Side-chain swaps in a minibinder against a metallo-beta-lactamase domain

The target, a metallo-beta-lactamase domain-containing protein from the Terrabacteria group, poses a problem of mixed chemistry. Its site sets hydrophobic strand residues among histidines, arginines and loops with polar backbone groups. A binder must cover the greasy surface while compensating any polar groups it takes out of water. Here a script makes swaps in a 93-residue minibinder, always building on the current lead, the best design so far. All structures and binding changes come from a computational model, and none has been observed experimentally.

Target sequence: MDVIHTPGHTLGHICLYHRRSKTLIAGDAMNIQEGKLIGANPDFTHDLHEASVTLKRLSHYDIQRIVSYHGGVFEDHPNQAILSLTH

Starting binder: GEYEKEQKKAEKVLDIIFDILINNEAEIFGSVDPASMEVITPNGTIPAKPLPTKDGKTIYVFFEPFDSYEEILNRTFIINGKKYTSDEIAALA

In silico complex, binder last:
């Protein structure tokens, strides 16, 4: 299990990566709406710019599944979808 | 250093917990029903949430945000109806 520091939503926000299943537990760093992966909720995020920038740290992981606390599971080319949220 | 030791311990605890929740690999505890697992937090006890995957399998996740390794190490988990601190889980491996 890898603990990945992804500040932005909160100052100490972390994602968890389960290596055996290639599952990213993204918490509040990302949301899923109508099958689409979207960034952190602007109404509940401390620093939206930092939240977007720190997602680049996830590019080091082969991700087959994303779990968000809002919207559940995203499995449609997760690494490509994350990349589209980063700047 | 003590920080790196805490990091490795927290990652070990979470590895044990999520091997059960996601992969149903509970050999330290024998047989575990992931749907019965809970985590005790300052804001209450949170049950494992079932999530469907596109392969038709159900995985489980605790919807509890962690903002530090210290928060992970201060949690108590309920497994087979019994409470385990993170220290106790780390000691079982």
């Amino acid at each position: 299990m890898d603990v990945i520091h992804t500040p932005g939503h909160t100052l100490g926000h972390i994602c968890l990566y389960h290596r055996r299943s290639k599952t990213l537990i993204a918490g509040d760093a990302m949301n899923i709406q109508e099958g689409k992966l979207i960034g952190a909720n602007p109404d509940f995020t401390h620093d939206l710019h930092e939240a977007s920038v720190t997602l680049k740290r996830l590019s080091h992981y082969d991700i087959q599944r994303i779990v968000s606390y809002h919207g559940g599971v995203f499995e449609d080319h997760p690494n490509q979808a994350i990349l589209s949220l980063t700047h | 250093g003590e920080y790196e030791k805490e990091q490795k311990k927290a990652e070990k605890v979470l590895d044990i917990i999520f091997d059960i929740l996601i992969n149903n690999e509970a050999e330290i505890f024998g047989s575990v029903d992931p749907a019965s697992m809970e985590v005790i937090t300052p804001n209450g006890t949170i049950p494992a949430k079932p999530l469907p995957t596109k392969d038709g399998k159900t995985i489980y996740v605790f919807f509890e945000p962690f903002d530090s390794y210290e928060e992970i190490l201060n949690r108590t988990f309920i497994i087979n109806g019994k409470k385990y601190t993170s220290d106790e889980i780390a000691a079982l491996a």

At the start, the binder's first helix lies against target M1, L16, H18 and R20. Its third and fourth strands meet target I25, R65, V67 and V73, and the following loop runs past target Y69, I14 and T10. Swaps always refer to the binder.

1. E25L/F62A ranks far worse than the starting design. Both positions are in loops, where binder E25 forms a salt bridge with target R20 and the backbone of binder F62 hydrogen-bonds to target Y69. Leucine removes the charge and alanine removes the ring, but the model cannot place this variant reliably, so neither its contacts nor the responsible swap can be identified.

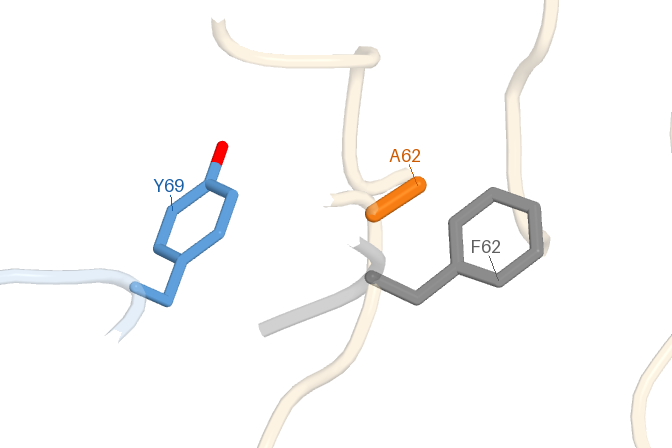
F62A beside target Y69, with the old side chain gray, the new one orange and target residues blue. The close-ups each come from a single predicted structure, whose polar contacts are dashed; the text counts only contacts that most of the models share.

2. I22L/T53E is predicted to destabilize the complex severely. In the first helix, binder I22 touches target H18 and T23, whereas leucine keeps only H18. Binder T53 rests against target R65 from the third strand, and glutamate makes no lasting contact despite its complementary charge. Binder K54 also loses its backbone hydrogen bond to target E75, and binder D67 nears the like-charged target D28, suggesting a wider disturbance of the fit.

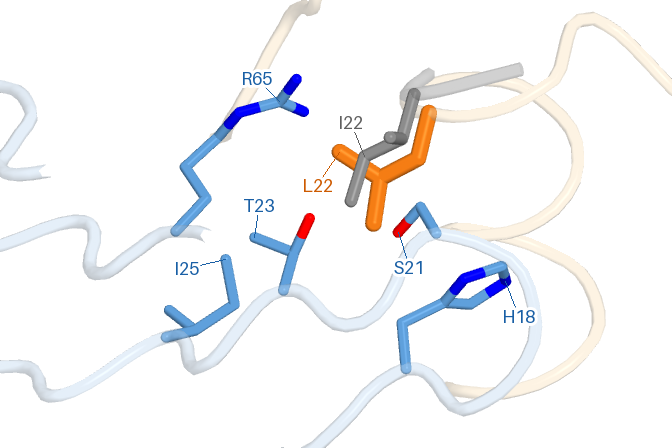
I22L among target H18, S21, T23, I25 and R65.

3. E11M/E25H ranks about level with the current lead. Methionine in the first helix settles against target M1, D2 and V3, which binder E11 only grazes. Histidine gives up the salt bridge to target R20, while binder N23 moves against that arginine. Gains and losses may cancel, or neither may matter much. The starting design stays.

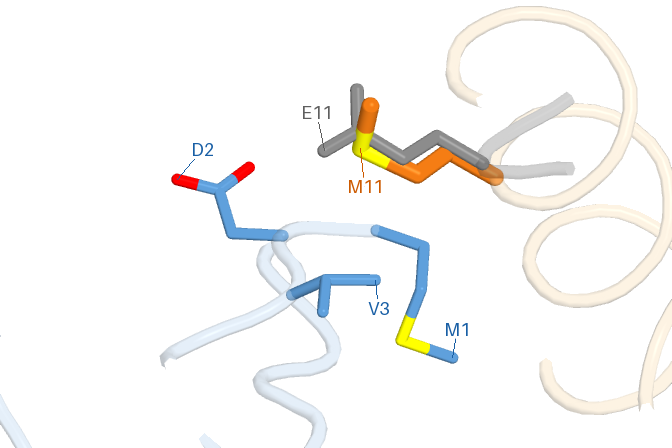
E11M beside target M1, D2 and V3.

4. N23L/F66Y is expected to enhance affinity, and becomes the current lead. Binder N23, in the first helix, hardly reaches the target, but leucine lies against target H18 and R20, whose ring and long carbon chain can suit a nonpolar partner. In the loop, binder F66 packs against target I14; tyrosine instead packs against target L16 and makes a backbone-to-backbone hydrogen bond with I14. That bond does not use the new hydroxyl, and either swap could supply the gain.

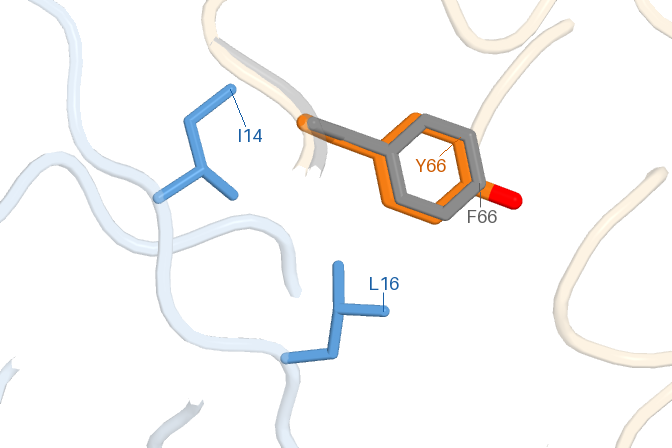
F66Y with target I14 and L16.

5. L14F/F62K/E64P/I72M is a poorer predicted binder and is dropped. Binder L14 spans target M1 and L16 from the first helix, while the bulkier phenylalanine keeps only M1. Methionine at 72, in the second helix, does reach target L16. In the loop, lysine loses the faint contact of binder F62 with target Y69, and the backbone hydrogen bond from binder 64 to that tyrosine disappears. Proline lacks an amide hydrogen and restricts the backbone, so it is one plausible cause.

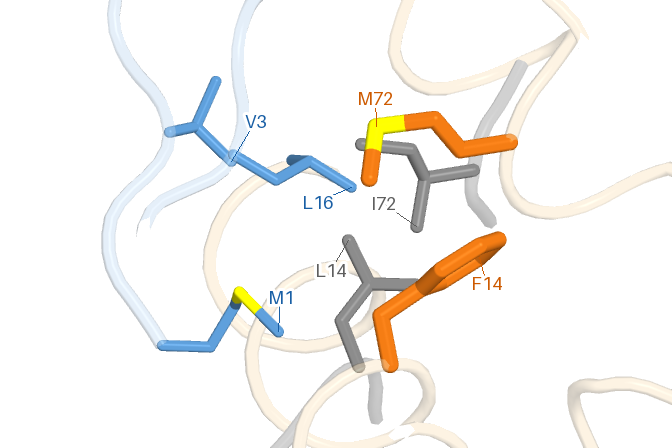
L14F and I72M near target M1, V3 and L16.

6. L51M/F63M is expected neither to help nor to hurt appreciably, and is not kept. On the third strand, methionine at 51 holds target V73 and trades target V67 for G72. In the loop, methionine at 63 keeps target Y69 but also lets go of V67. This patch seems to tolerate some rearrangement when the side chains remain hydrophobic.

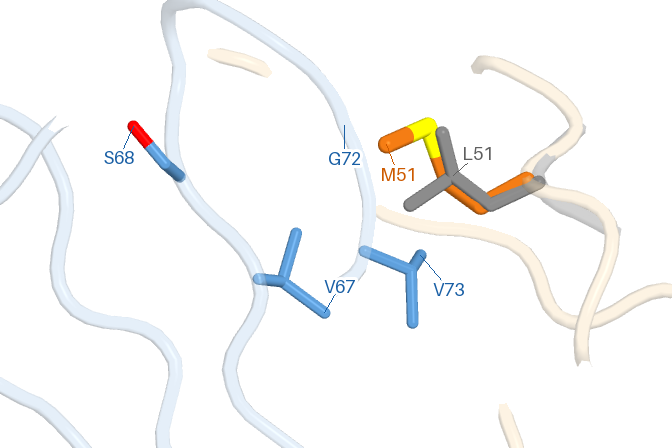
L51M near target V67, S68, G72 and V73.

7. F18Y/D19T/I59Y/E64M ranks far below the current lead, and has no trustworthy pose. In the lead's first helix, binder F18 sits against target M1, H18 and I25, while binder D19 hydrogen-bonds to target H18 and pairs with R20. Binder I59 meets target R65 from the fourth strand, and the E64 backbone bonds to target Y69. Burying a hydroxyl at 18 or removing the charge at 19 could be costly, but the swaps cannot be separated.

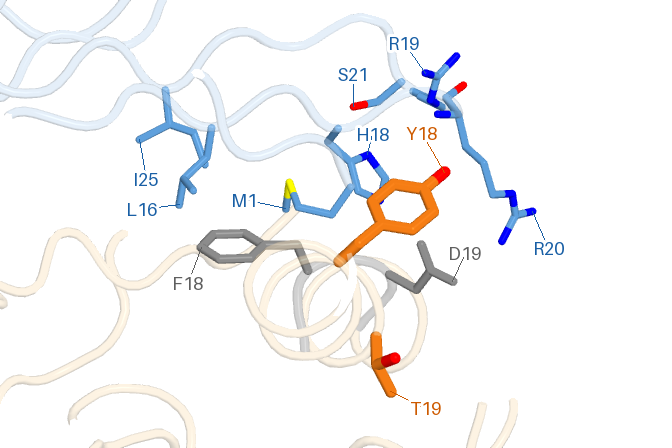
F18Y and D19T, laid onto the earlier design's pose, near target M1, L16, H18, R20 and I25.

8. E64S/Y69W leaves predicted affinity essentially unchanged, so the current lead stands. Serine preserves the backbone hydrogen bond to target Y69, showing that this bond does not require glutamate. In the second helix, tryptophan covers target V3 as binder Y69 does. Nearby, binder Y66 gains contact with target I14, while binder P65 and D67 slip off target Y69 and G12, respectively.

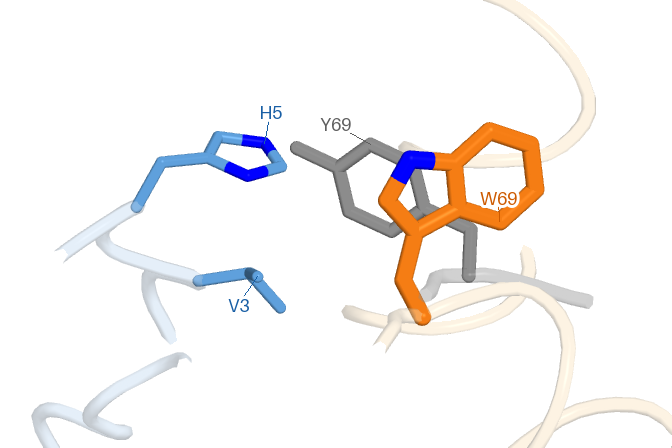
Y69W beside target V3 and H5.

9. T41S/S86T is a better predicted binder, and both swaps are carried forward. Position 41 lies in a loop and 86 in the third helix, and neither steadily touches the target before or after. The contacts do not explain this gain; an effect on the binder's own fold is only a possibility.

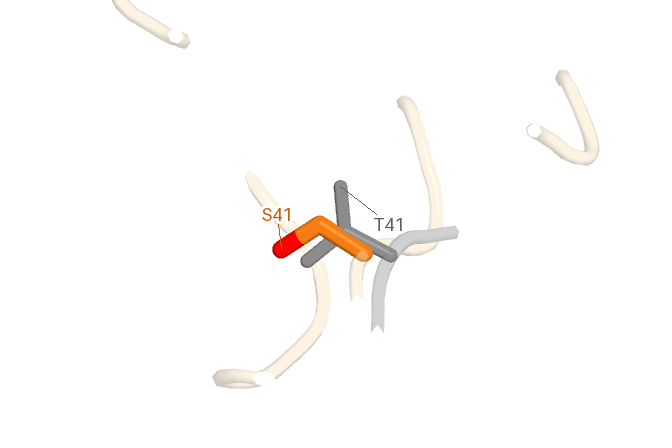
T41S, with no target residue close enough to be drawn.

10. Y3E/E25R/E38Q/K54G is predicted to stabilize the complex and takes over as the current lead. Positions 3 and 38, in the first helix and first strand, stay clear of the target. Glycine at loop position 54 keeps the backbone hydrogen bond to target E75 without lysine's packing. Arginine at 25 replaces the salt bridge to target R20 with a close approach of like charges, normally unfavorable. However, binder D15 gains a salt bridge to R20, binder D19 packs against it, and binder L23 reaches target S21. Closer engagement of the helix may outweigh the repulsion.

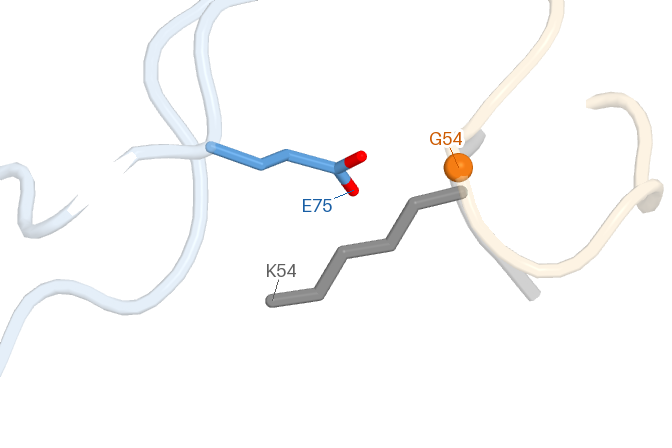
K54G beside target E75.

11. E11D/R25Q is expected to reduce affinity sharply. In the current lead, binder E11 lies along target M1, D2 and V3 and hydrogen-bonds to the V3 backbone. Aspartate, a methylene shorter, loses that bond and only brushes M1 and V3. Glutamine at 25 removes the repulsion but makes no steady contact, and the salt bridge from binder D15 to target R20 disappears. Reach may matter at 11, which would fit the tolerance of methionine in design 3, though R25Q could contribute too.

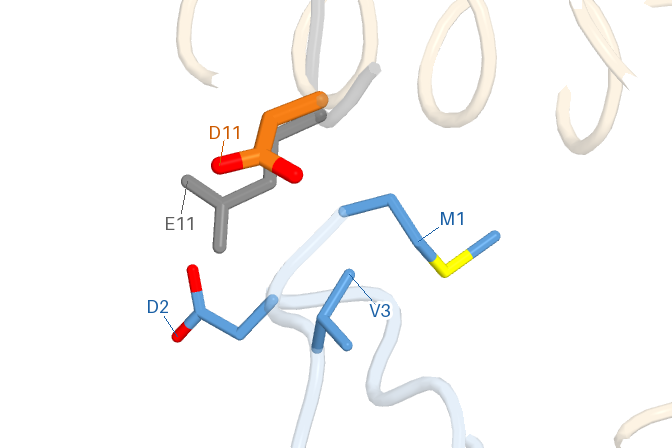
E11D near target M1, D2 and V3.

12. V61I/E64V ranks much worse than the current lead. Binder V61, on the fourth strand, touches both target I25 and V67, but the larger isoleucine keeps only V67. Valine at 64 retains the backbone hydrogen bond to target Y69, although neighboring binder P65 loses its packing there. Extra bulk in the strand or a beta-branched residue in the loop may upset a close fit.

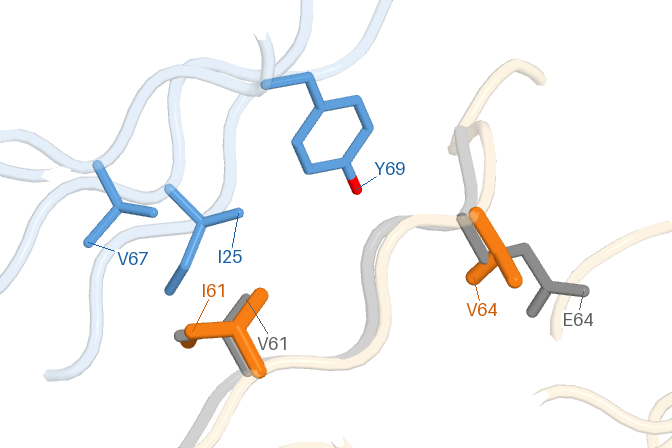
V61I and E64V with target I25, V67 and Y69.

13. L23D/F62A/Y66F/T86A is a much poorer predicted binder. Aspartate at 23 still touches target R20, but forms no salt bridge and gives up target H18 and S21. Binder D15 loses its bridge to R20 as well. Phenylalanine at 66 packs against target I14 and L16 without the backbone hydrogen bond. Neither alanine contacts the target. F62A also appears in design 1, so the ring may support the binder's loop, though it is never tested alone.

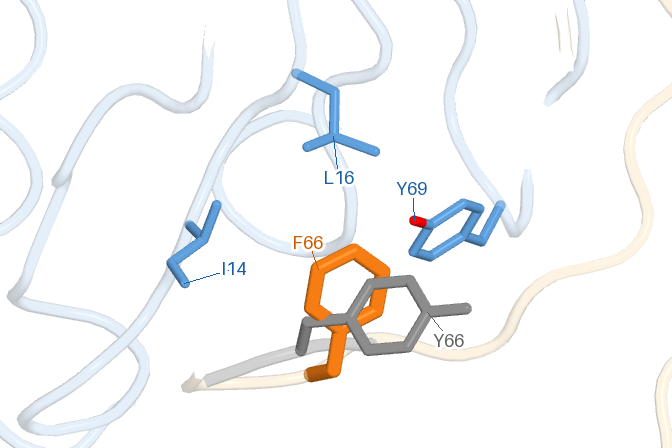
Y66F near target I14, L16 and Y69.

14. F18S/L23S is expected to hurt binding. Both swaps put small polar side chains in place of large hydrophobic ones on the first helix. Serine at 18 keeps target H18 but loses M1 and I25, and serine at 23 only skims target H18, R20 and S21. The salt bridge from binder D15 to target R20 also goes. Reduced nonpolar burial is the likely cost.

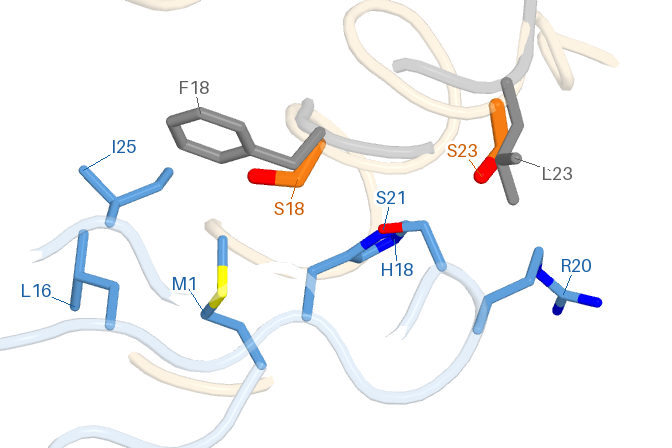
F18S and L23S facing target M1, L16, H18, R20, S21 and I25.

15. E64D/S68E is predicted to destabilize the complex. The swapped loop residues show little change in their own contacts: aspartate keeps the backbone hydrogen bond to target Y69, and glutamate, like serine, scarcely meets target G12 and I14. Between them, however, binder Y66 loses its backbone hydrogen bond with target I14, suggesting a shift in the loop's shape.

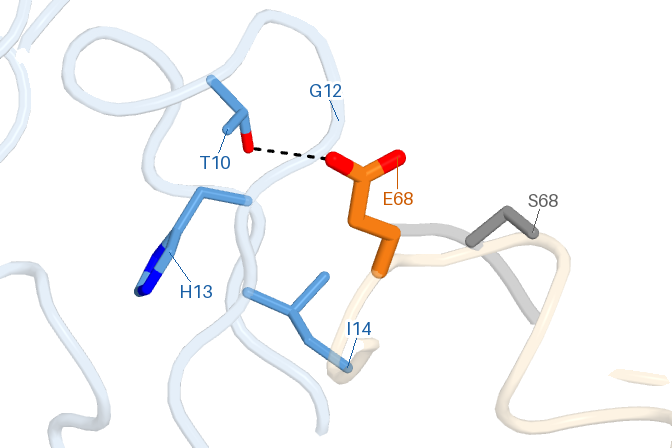
S68E near target T10, G12, H13 and I14, with the old binder laid onto the new pose.

16. K8E/I22L/V61I/Y69F ranks worse than the current lead. Position 8, in the first helix, stays off the target, and leucine at 22 keeps target H18 and T23 this time. Isoleucine at 61 again fails to span both partners, now holding target I25 but not V67. Binder Y69 packs against target V3 and H5 and hydrogen-bonds to H5; phenylalanine, lacking the hydroxyl, retains only V3. New backbone hydrogen bonds from binder D19 and F62 apparently do not compensate.

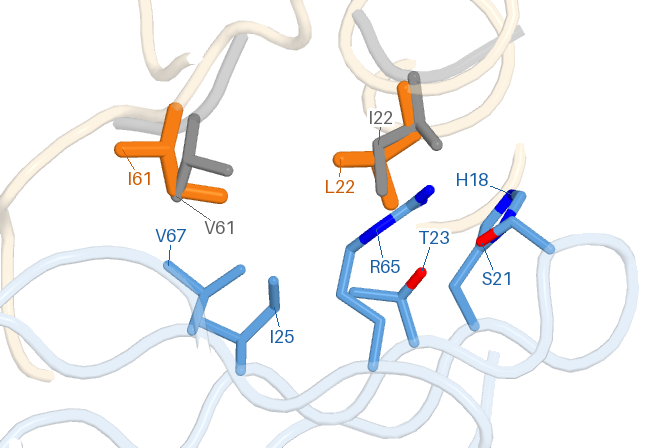
I22L and V61I among target H18, T23, I25, R65 and V67.

Design 10 is the best overall, ranking far better than the start with a confidently predicted interface. It carries Y3E/N23L/E25R/E38Q/T41S/K54G/F66Y/S86T.

Final binder: GEEEKEQKKAEKVLDIIFDILILNRAEIFGSVDPASMQVISPNGTIPAKPLPTGDGKTIYVFFEPYDSYEEILNRTFIINGKKYTTDEIAALA

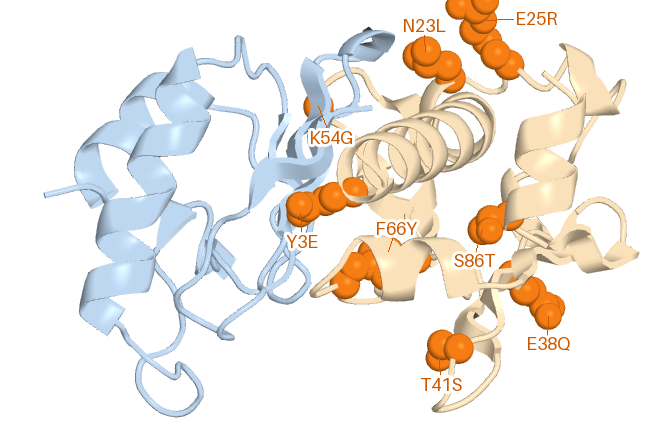
The whole final complex, with the target pale blue, the binder pale orange and side chains that differ from the start as orange spheres.

Since every design changes several residues, preferences at single positions remain inferences. The predictions favor a first helix with hydrophobic L14, F18, I22 and L23 covering target M1, L16, H18, T23 and I25. They also favor a long side chain at binder 11 reaching target V3, and acidic binder D15 and D19 pairing with target R20. An acid at binder 25 is not required.

In the binder's strands, the predictions favor leucine or methionine at 51 against target V73, and a compact valine at 61 spanning target I25 and V67. The loops contribute backbone hydrogen bonds from binder 54, 64 and 66 to target E75, Y69 and I14, with glycine sufficient at 54, glutamate or serine at 64, and tyrosine favored at 66. Binder 69 suits tyrosine or tryptophan over target V3. The changes to avoid, on these predictions, are small polar residues at binder 18 and 23, a shortened acid at 11, extra bulk at 61, loss of the ring at 62, and loop swaps that disturb the backbone pairing.